User: The target is a winged helix-turn-helix transcriptional regulator.

Target sequence: MPDIFQILADPTRRRLVDALRGGERSVGELVEAVDIGQPGVSRQLGILEDARFVVVRPEGRRRLYALRPEPFRELDDWMTGYRGMWEARLDRFAVELDRRGRTRAKHREEGK

Starting minibinder: SMDDVTKEEFVEAFWEIIGPPFAEKFKGYSDEQKEDAALIQIYDLPKILPEHFKSKNMDRLMEKAKELM

Structure prediction before any mutation:
């Protein structure tokens, strides 16, 4: 499976993904959202479909594209790990300051 | 409690726990500049981090940094 970062590195693909945030869109609607012609939009949608970023639902004579949530959940999981790392560091810092404050308060109580 | 922590202790703990990823960036700083950097970095956390990012201790750390500045 293609790497989510490789897929989203392309600015046109990011714009297509952004256009789908609000719901299902046809190719015609997506062409209006980007500045390339319909053959280019169709090609990029094929890449997104092959990478399982979108699903396609037929509706009459047209095809509606919608985002799949799985790649974005994977991206969110990756980012959550980094957020957790920084939160843990800040918490360790606070705990260490609390420890040093307790040691200092004990010294003051025991001092002559 | 943080209430009894001195500036020196705050700065030492900062560079021990938070600072290692930033060591190269501050390599040429004097001791006074590193002290100021530790306080400013913690005080400015809400200005630097996205609003949805929060540590449960962030407010306590910021208030202590403000006191020591």
């Amino acid at each position: 499976m293609p790497d989510i970062f490789q897929i989203l590195a392309d600015p046109t693909r990011r714009r297509l993904v952004d256009a789908l945030r609000g719901g299902e869109r046809s190719v015609g609607e997506l062409v209006e959202a980007v500045d390339i012609g319909q053959p280019g939009v169709s090609r990029q949608l094929g890449i997104l479909e092959d990478a399982r970023f979108v699903v396609v639902r037929p509706e009459g004579r047209r095809r509606l594209y919608a985002l799949r949530p799985e790649p974005f959940r994977e991206l969110d999981d990756w980012m959550t790990g980094y957020r957790g790392m920084w939160e843990a560091r800040l918490d360790r810092f606070a705990v260490e300051l609390d420890r040093r404050g307790r040691t200092r308060a004990k010294h003051r109580e025991e001092g002559k | 409690s943080m209430d009894d922590v001195t500036k020196e202790e705050f700065v030492e703990a900062f560079w021990e726990i938070i600072g290692p990823p930033f060591a190269e960036k501050f390599k040429g700083y004097s001791d006074e500049q590193k002290e100021d950097a530790a306080l400013i970095q913690i005080y400015d956390l809400p200005k630097i981090l996205p609003e949805h990012f929060k540590s449960k201790n962030m407010d306590r750390l910021m208030e202590k940094a403000k006191e020591l500045m």

Advisor: Every structure and outcome here is a prediction, and none rests on a binding measurement.

User: What does Ile18 to Leu do in the binder's first helix?

Advisor: Computed binding is about unchanged. Neither version settles into a reliable position on the target, so there are no contacts to compare, and the starting design remains the parent.

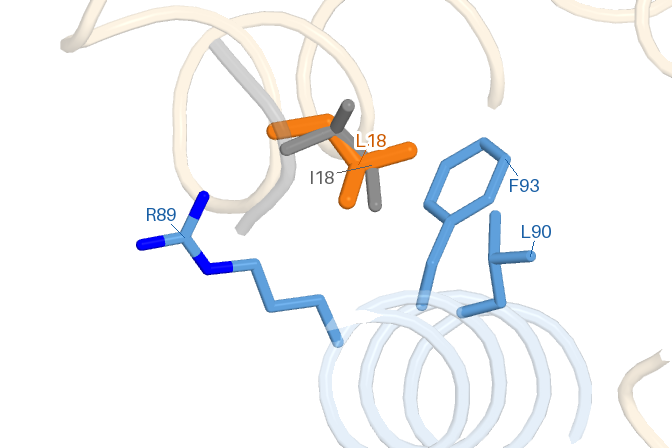
Binder Ile18 to Leu with target Arg89, Leu90 and Phe93; in close-ups, the old side chain is gray, the new one orange and the target's residues blue. In every panel, a dashed line is a polar contact in that particular model; a bond that most other predictions lack is treated as absent in the text.

User: What about Lys56 to Arg, in a binder loop?

Advisor: The variant performs like the parent in silico. The substitution keeps the positive charge, and the binder's placement stays uncertain.

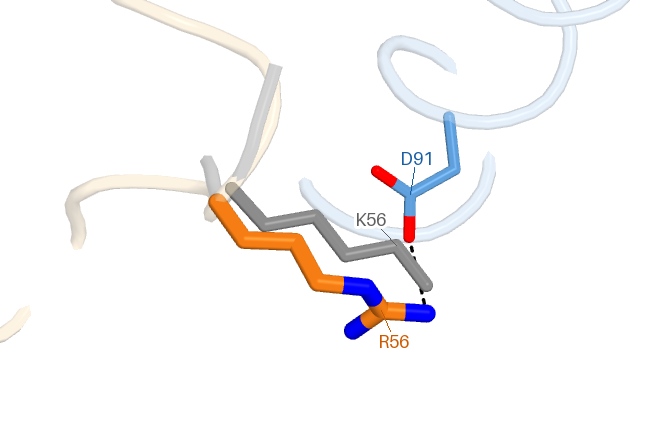
Binder Lys56 to Arg with target Asp91.

User: And Glu16 to Gln, in the first helix?

Advisor: Computed binding holds level. Removing this negative charge still yields no dependable complex, so the parent stays.

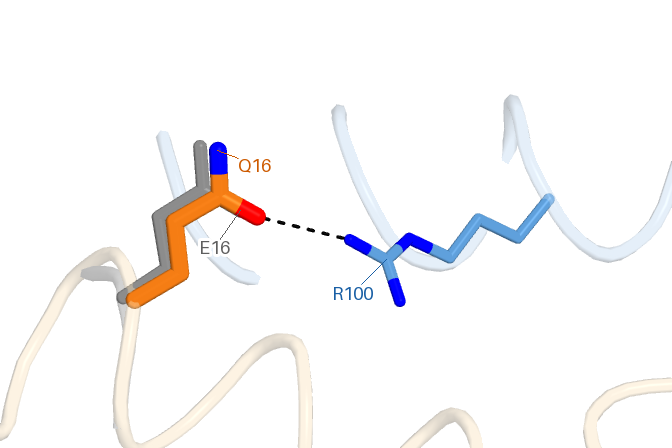
Binder Glu16 to Gln with target Arg100.

User: How does Ile17 to Glu fare, one position along?

Advisor: Computed binding goes up sharply, and the binder now docks with confidence. Glu17 forms a salt bridge with the target's Arg92, makes a backbone hydrogen bond with Arg89, and lies against Phe93 and Glu96, despite sharing the latter's charge. A long, charged side chain probably suits these largely charged surroundings better than a branched hydrocarbon, though the parent offers no reliable contacts for comparison. This variant becomes the parent.

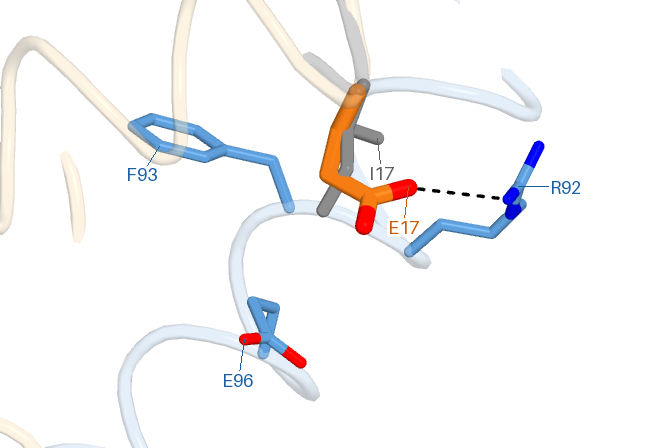
Binder Ile17 to Glu with target Arg92, Phe93 and Glu96, the earlier binder superimposed on the variant's pose.

User: What happens with Gln41 to Phe, in the second helix?

Advisor: It outperforms the parent in silico. Gln41 touches only the target's Phe5, whereas Phe41 also reaches Met79 and Trp86. An aromatic ring likely fills this hydrophobic patch better than a polar amide, even though a few contacts elsewhere lapse. The parent now carries both Glu17 and Phe41.

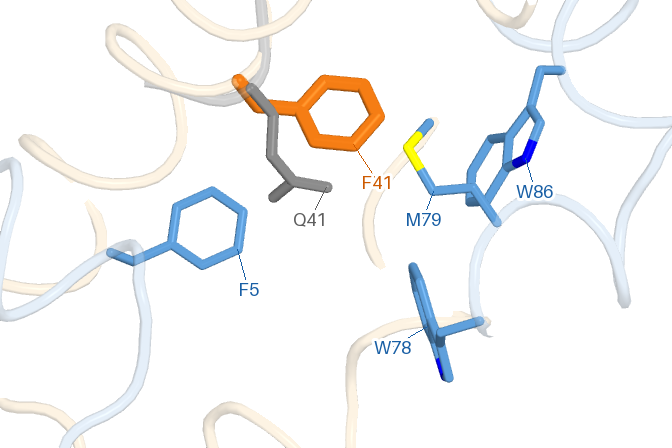
Binder Gln41 to Phe with target Phe5, Trp78, Met79 and Trp86.

User: And Phe10 to Gln, in the first helix?

Advisor: Computed binding goes down steeply. Phe10 rests against the target's Phe93 and Leu97, and with Gln the binder no longer has a reliable placement. Putting a polar group on that greasy surface probably removes an anchor, so Phe10 stays.

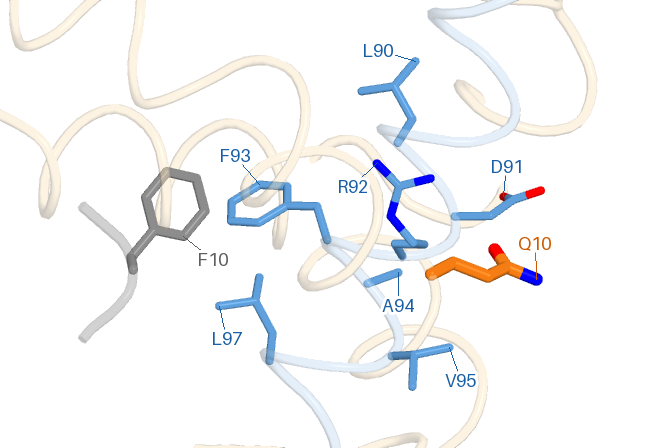
Binder Phe10 to Gln with the target stretch including Phe93 and Leu97, the variant superimposed on the parent's pose.

User: What does Met58 to Ile do in the third helix?

Advisor: It makes little difference to computed binding. Met58 sits against the target's Leu90, which the shorter Ile only grazes. That contact appears to matter little on its own, and the parent is kept.

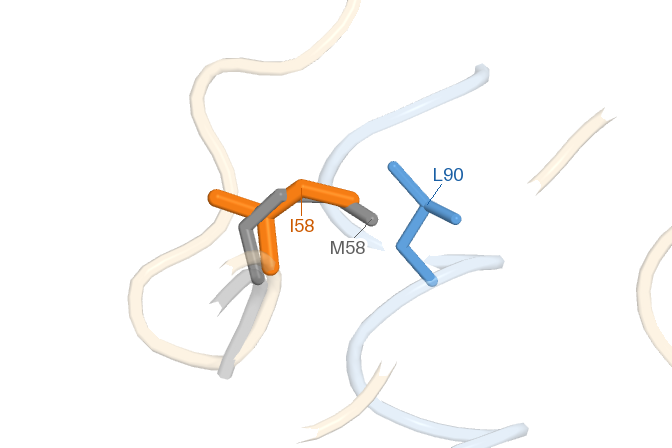
Binder Met58 to Ile with target Leu90.

User: How about Glu9 to Asp, in the first helix?

Advisor: The two are about even in silico. Glu9 forms a salt bridge with the target's Arg104, while Asp9 pairs with both Arg100 and Arg104. Meanwhile, the binder's Asp4 loses a backbone hydrogen bond with Arg104. Either acid seems to suit this basic stretch, and Glu9 remains.

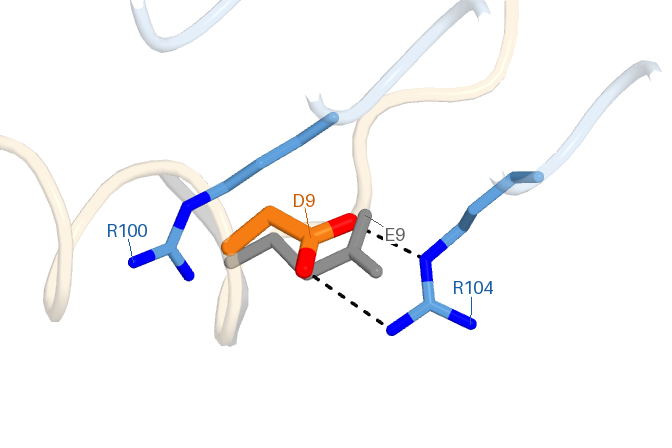
Binder Glu9 to Asp with target Arg100 and Arg104.

User: What comes of His52 to Tyr, in a binder loop?

Advisor: Computed binding barely moves. His52 hydrogen-bonds to the target's Asp76 and touches Met79 and Thr80. Tyr keeps these contacts, adds a hydrogen bond to the Thr80 backbone and reaches Trp86. The additions bring no clear gain, perhaps because either polar ring already does the job. His52 is retained.

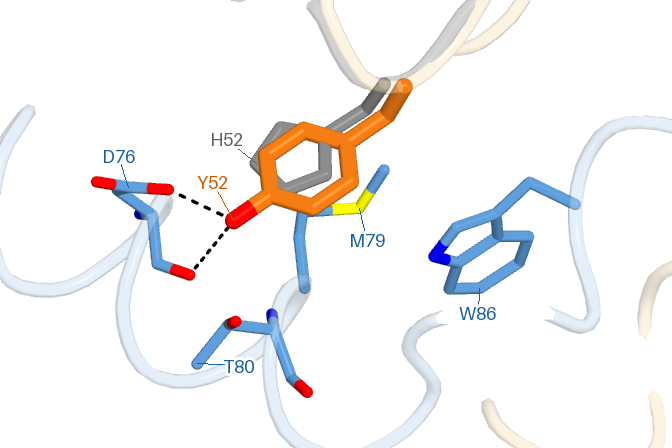
Binder His52 to Tyr with target Asp76, Met79, Thr80 and Trp86.

User: And Ile48 to Leu, in the second helix?

Advisor: This variant matches the parent in silico. Both side chains lie against the target's Phe72, and Leu also meets Arg21. The site apparently accepts either hydrophobic shape, so the parent stands.

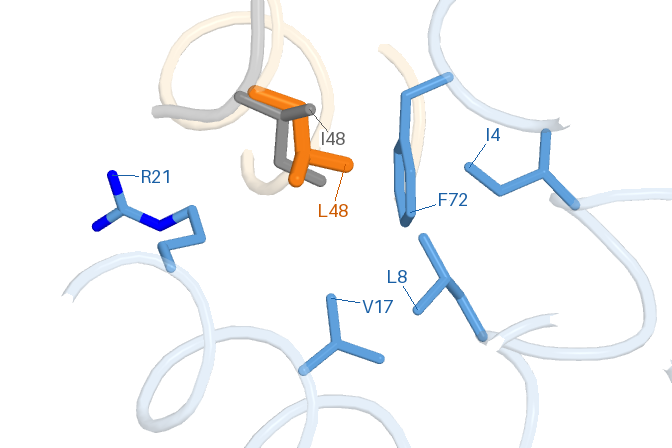
Binder Ile48 to Leu with target Ile4, Leu8, Val17, Arg21 and Phe72.

User: What about Ile18 to Ser, in the first helix?

Advisor: Computed binding stays much the same. Ile18 nestles against the target's Arg89, Leu90 and Phe93, whereas the small Ser only brushes Tyr82, Trp86 and Arg89. The binder's His52 and Phe53 pick up contacts with Trp86, which may compensate. Ile18 stays, though its packing looks dispensable.

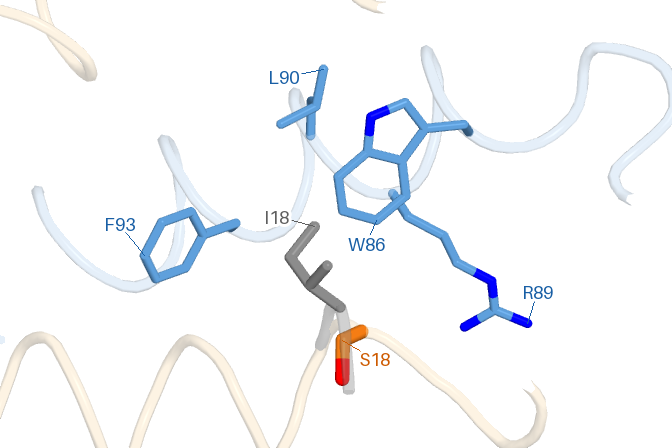
Binder Ile18 to Ser with target Trp86, Arg89, Leu90 and Phe93.

User: How does Val5 to Ile do, in the loop near the binder's N-terminus?

Advisor: There is no real shift in computed binding. Val5 touches the target's Leu97 and Arg100, and Ile extends to Gly101 as well. The extra carbon seems to fit without adding much, so it is not carried forward.

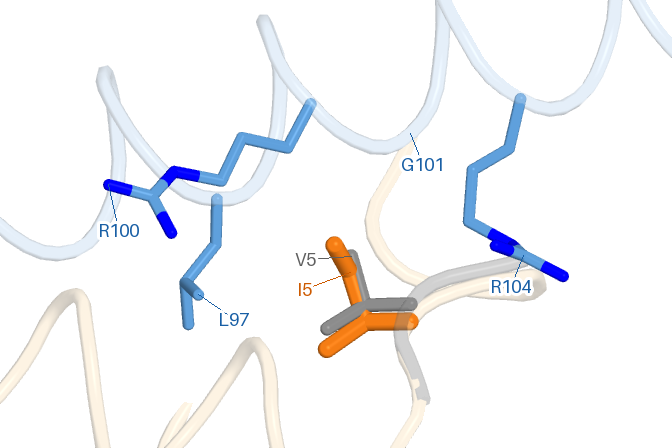
Binder Val5 to Ile with target Leu97, Arg100, Gly101 and Arg104.

User: And Phe10 to Val?

Advisor: It runs level with the parent in silico. Val gives up the contact with the target's Phe93 but keeps the one with Leu97. Set beside the Gln variant, this suggests that hydrophobic character matters more here than an aromatic ring. The parent keeps Phe10.

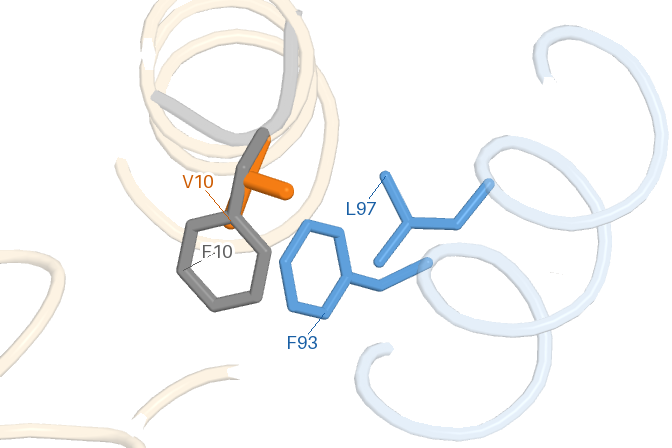
Binder Phe10 to Val with target Phe93 and Leu97.

User: What does Glu17 to Arg do?

Advisor: Computed binding is essentially unchanged, despite the reversed charge. Arg17 keeps the backbone hydrogen bond with the target's Arg89 and the contact with Phe93, but its salt bridge is with Glu96 instead of Arg92. With both charges nearby on the target, a long side chain of either sign can apparently find a partner. Glu17 remains.

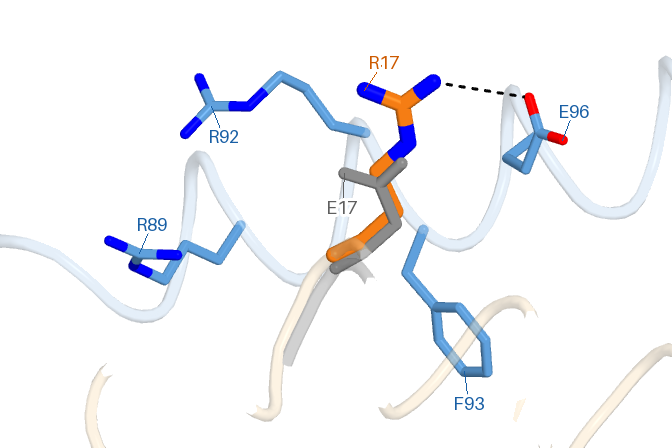
Binder Glu17 to Arg with target Arg89, Arg92, Phe93 and Glu96.

User: What about Phe10 to Asn?

Advisor: The variant underperforms the parent in silico by a wide margin. Asn loses the target's Phe93 and keeps Leu97, while the binder's Met2 comes away from Ala94 and Leu97. Val loses the same Phe93 contact without harm, so the likelier cause is a polar amide on a hydrophobic surface, as with Gln. The substitution is dropped.

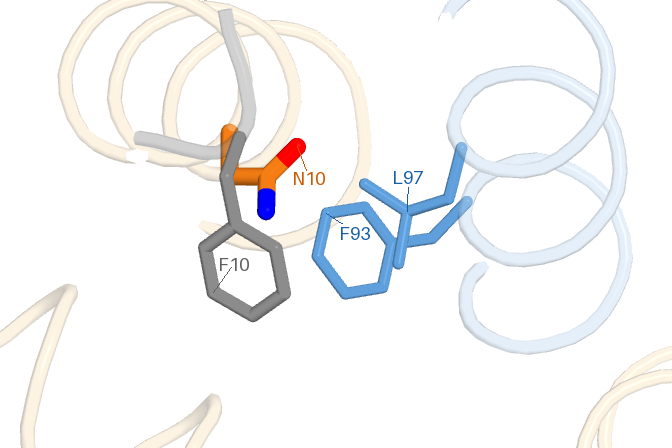
Binder Phe10 to Asn with target Phe93 and Leu97.

User: And Met69 to Glu, at the binder's C-terminus?

Advisor: Computed binding neither rises nor falls appreciably. Met69 leans on the target's Arg14, and Glu forms a salt bridge with it instead. At a probably mobile chain end, such a pairing may be worth little. The parent is unchanged.

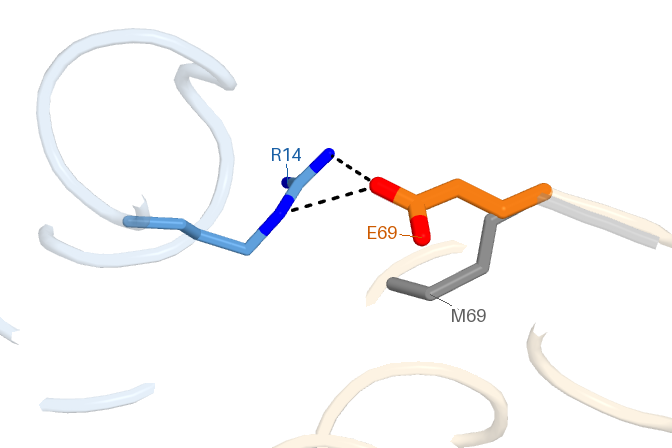
Binder Met69 to Glu with target Arg14.

User: Which design comes out best overall?

Advisor: The one combining Ile17 to Glu with Gln41 to Phe. It far outperforms the starting design in silico and has a confidently predicted interface.

Its sequence: SMDDVTKEEFVEAFWEEIGPPFAEKFKGYSDEQKEDAALIFIYDLPKILPEHFKSKNMDRLMEKAKELM

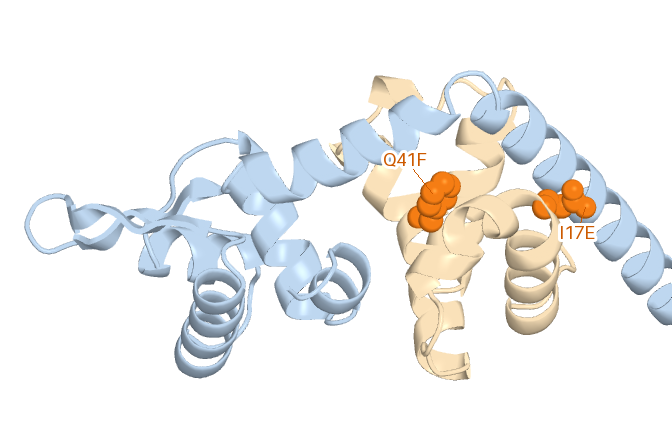
The whole final complex, with the target pale blue, the binder pale orange and the side chains that differ from the start as orange spheres.

User: What does this target want from a binder?

Advisor: The predictions favor hydrophobic cover on two patches. Binder position 10 faces the target's Phe93 and Leu97 and needs a nonpolar side chain, with Phe or Val serving about equally. Position 41 does better with Phe than Gln against the target's Phe5, Met79 and Trp86. Position 17, beside the target's Arg92 and Glu96, favors a long charged residue, either Glu or Arg.

In the modelled complex, the binder's Asp4, Glu9, Glu12 and Glu16 also pair with the target's Arg100, Arg104 and Arg108, and His52 hydrogen-bonds to the target's Asp76, though whether these contacts are needed is untested. Binder positions 5, 9, 18, 48, 52, 58 and 69 tolerate the substitutions tried, and extra contacts there bring no clear computed gain. The choices to avoid are polar amides at position 10 and a return to Ile at 17 or Gln at 41.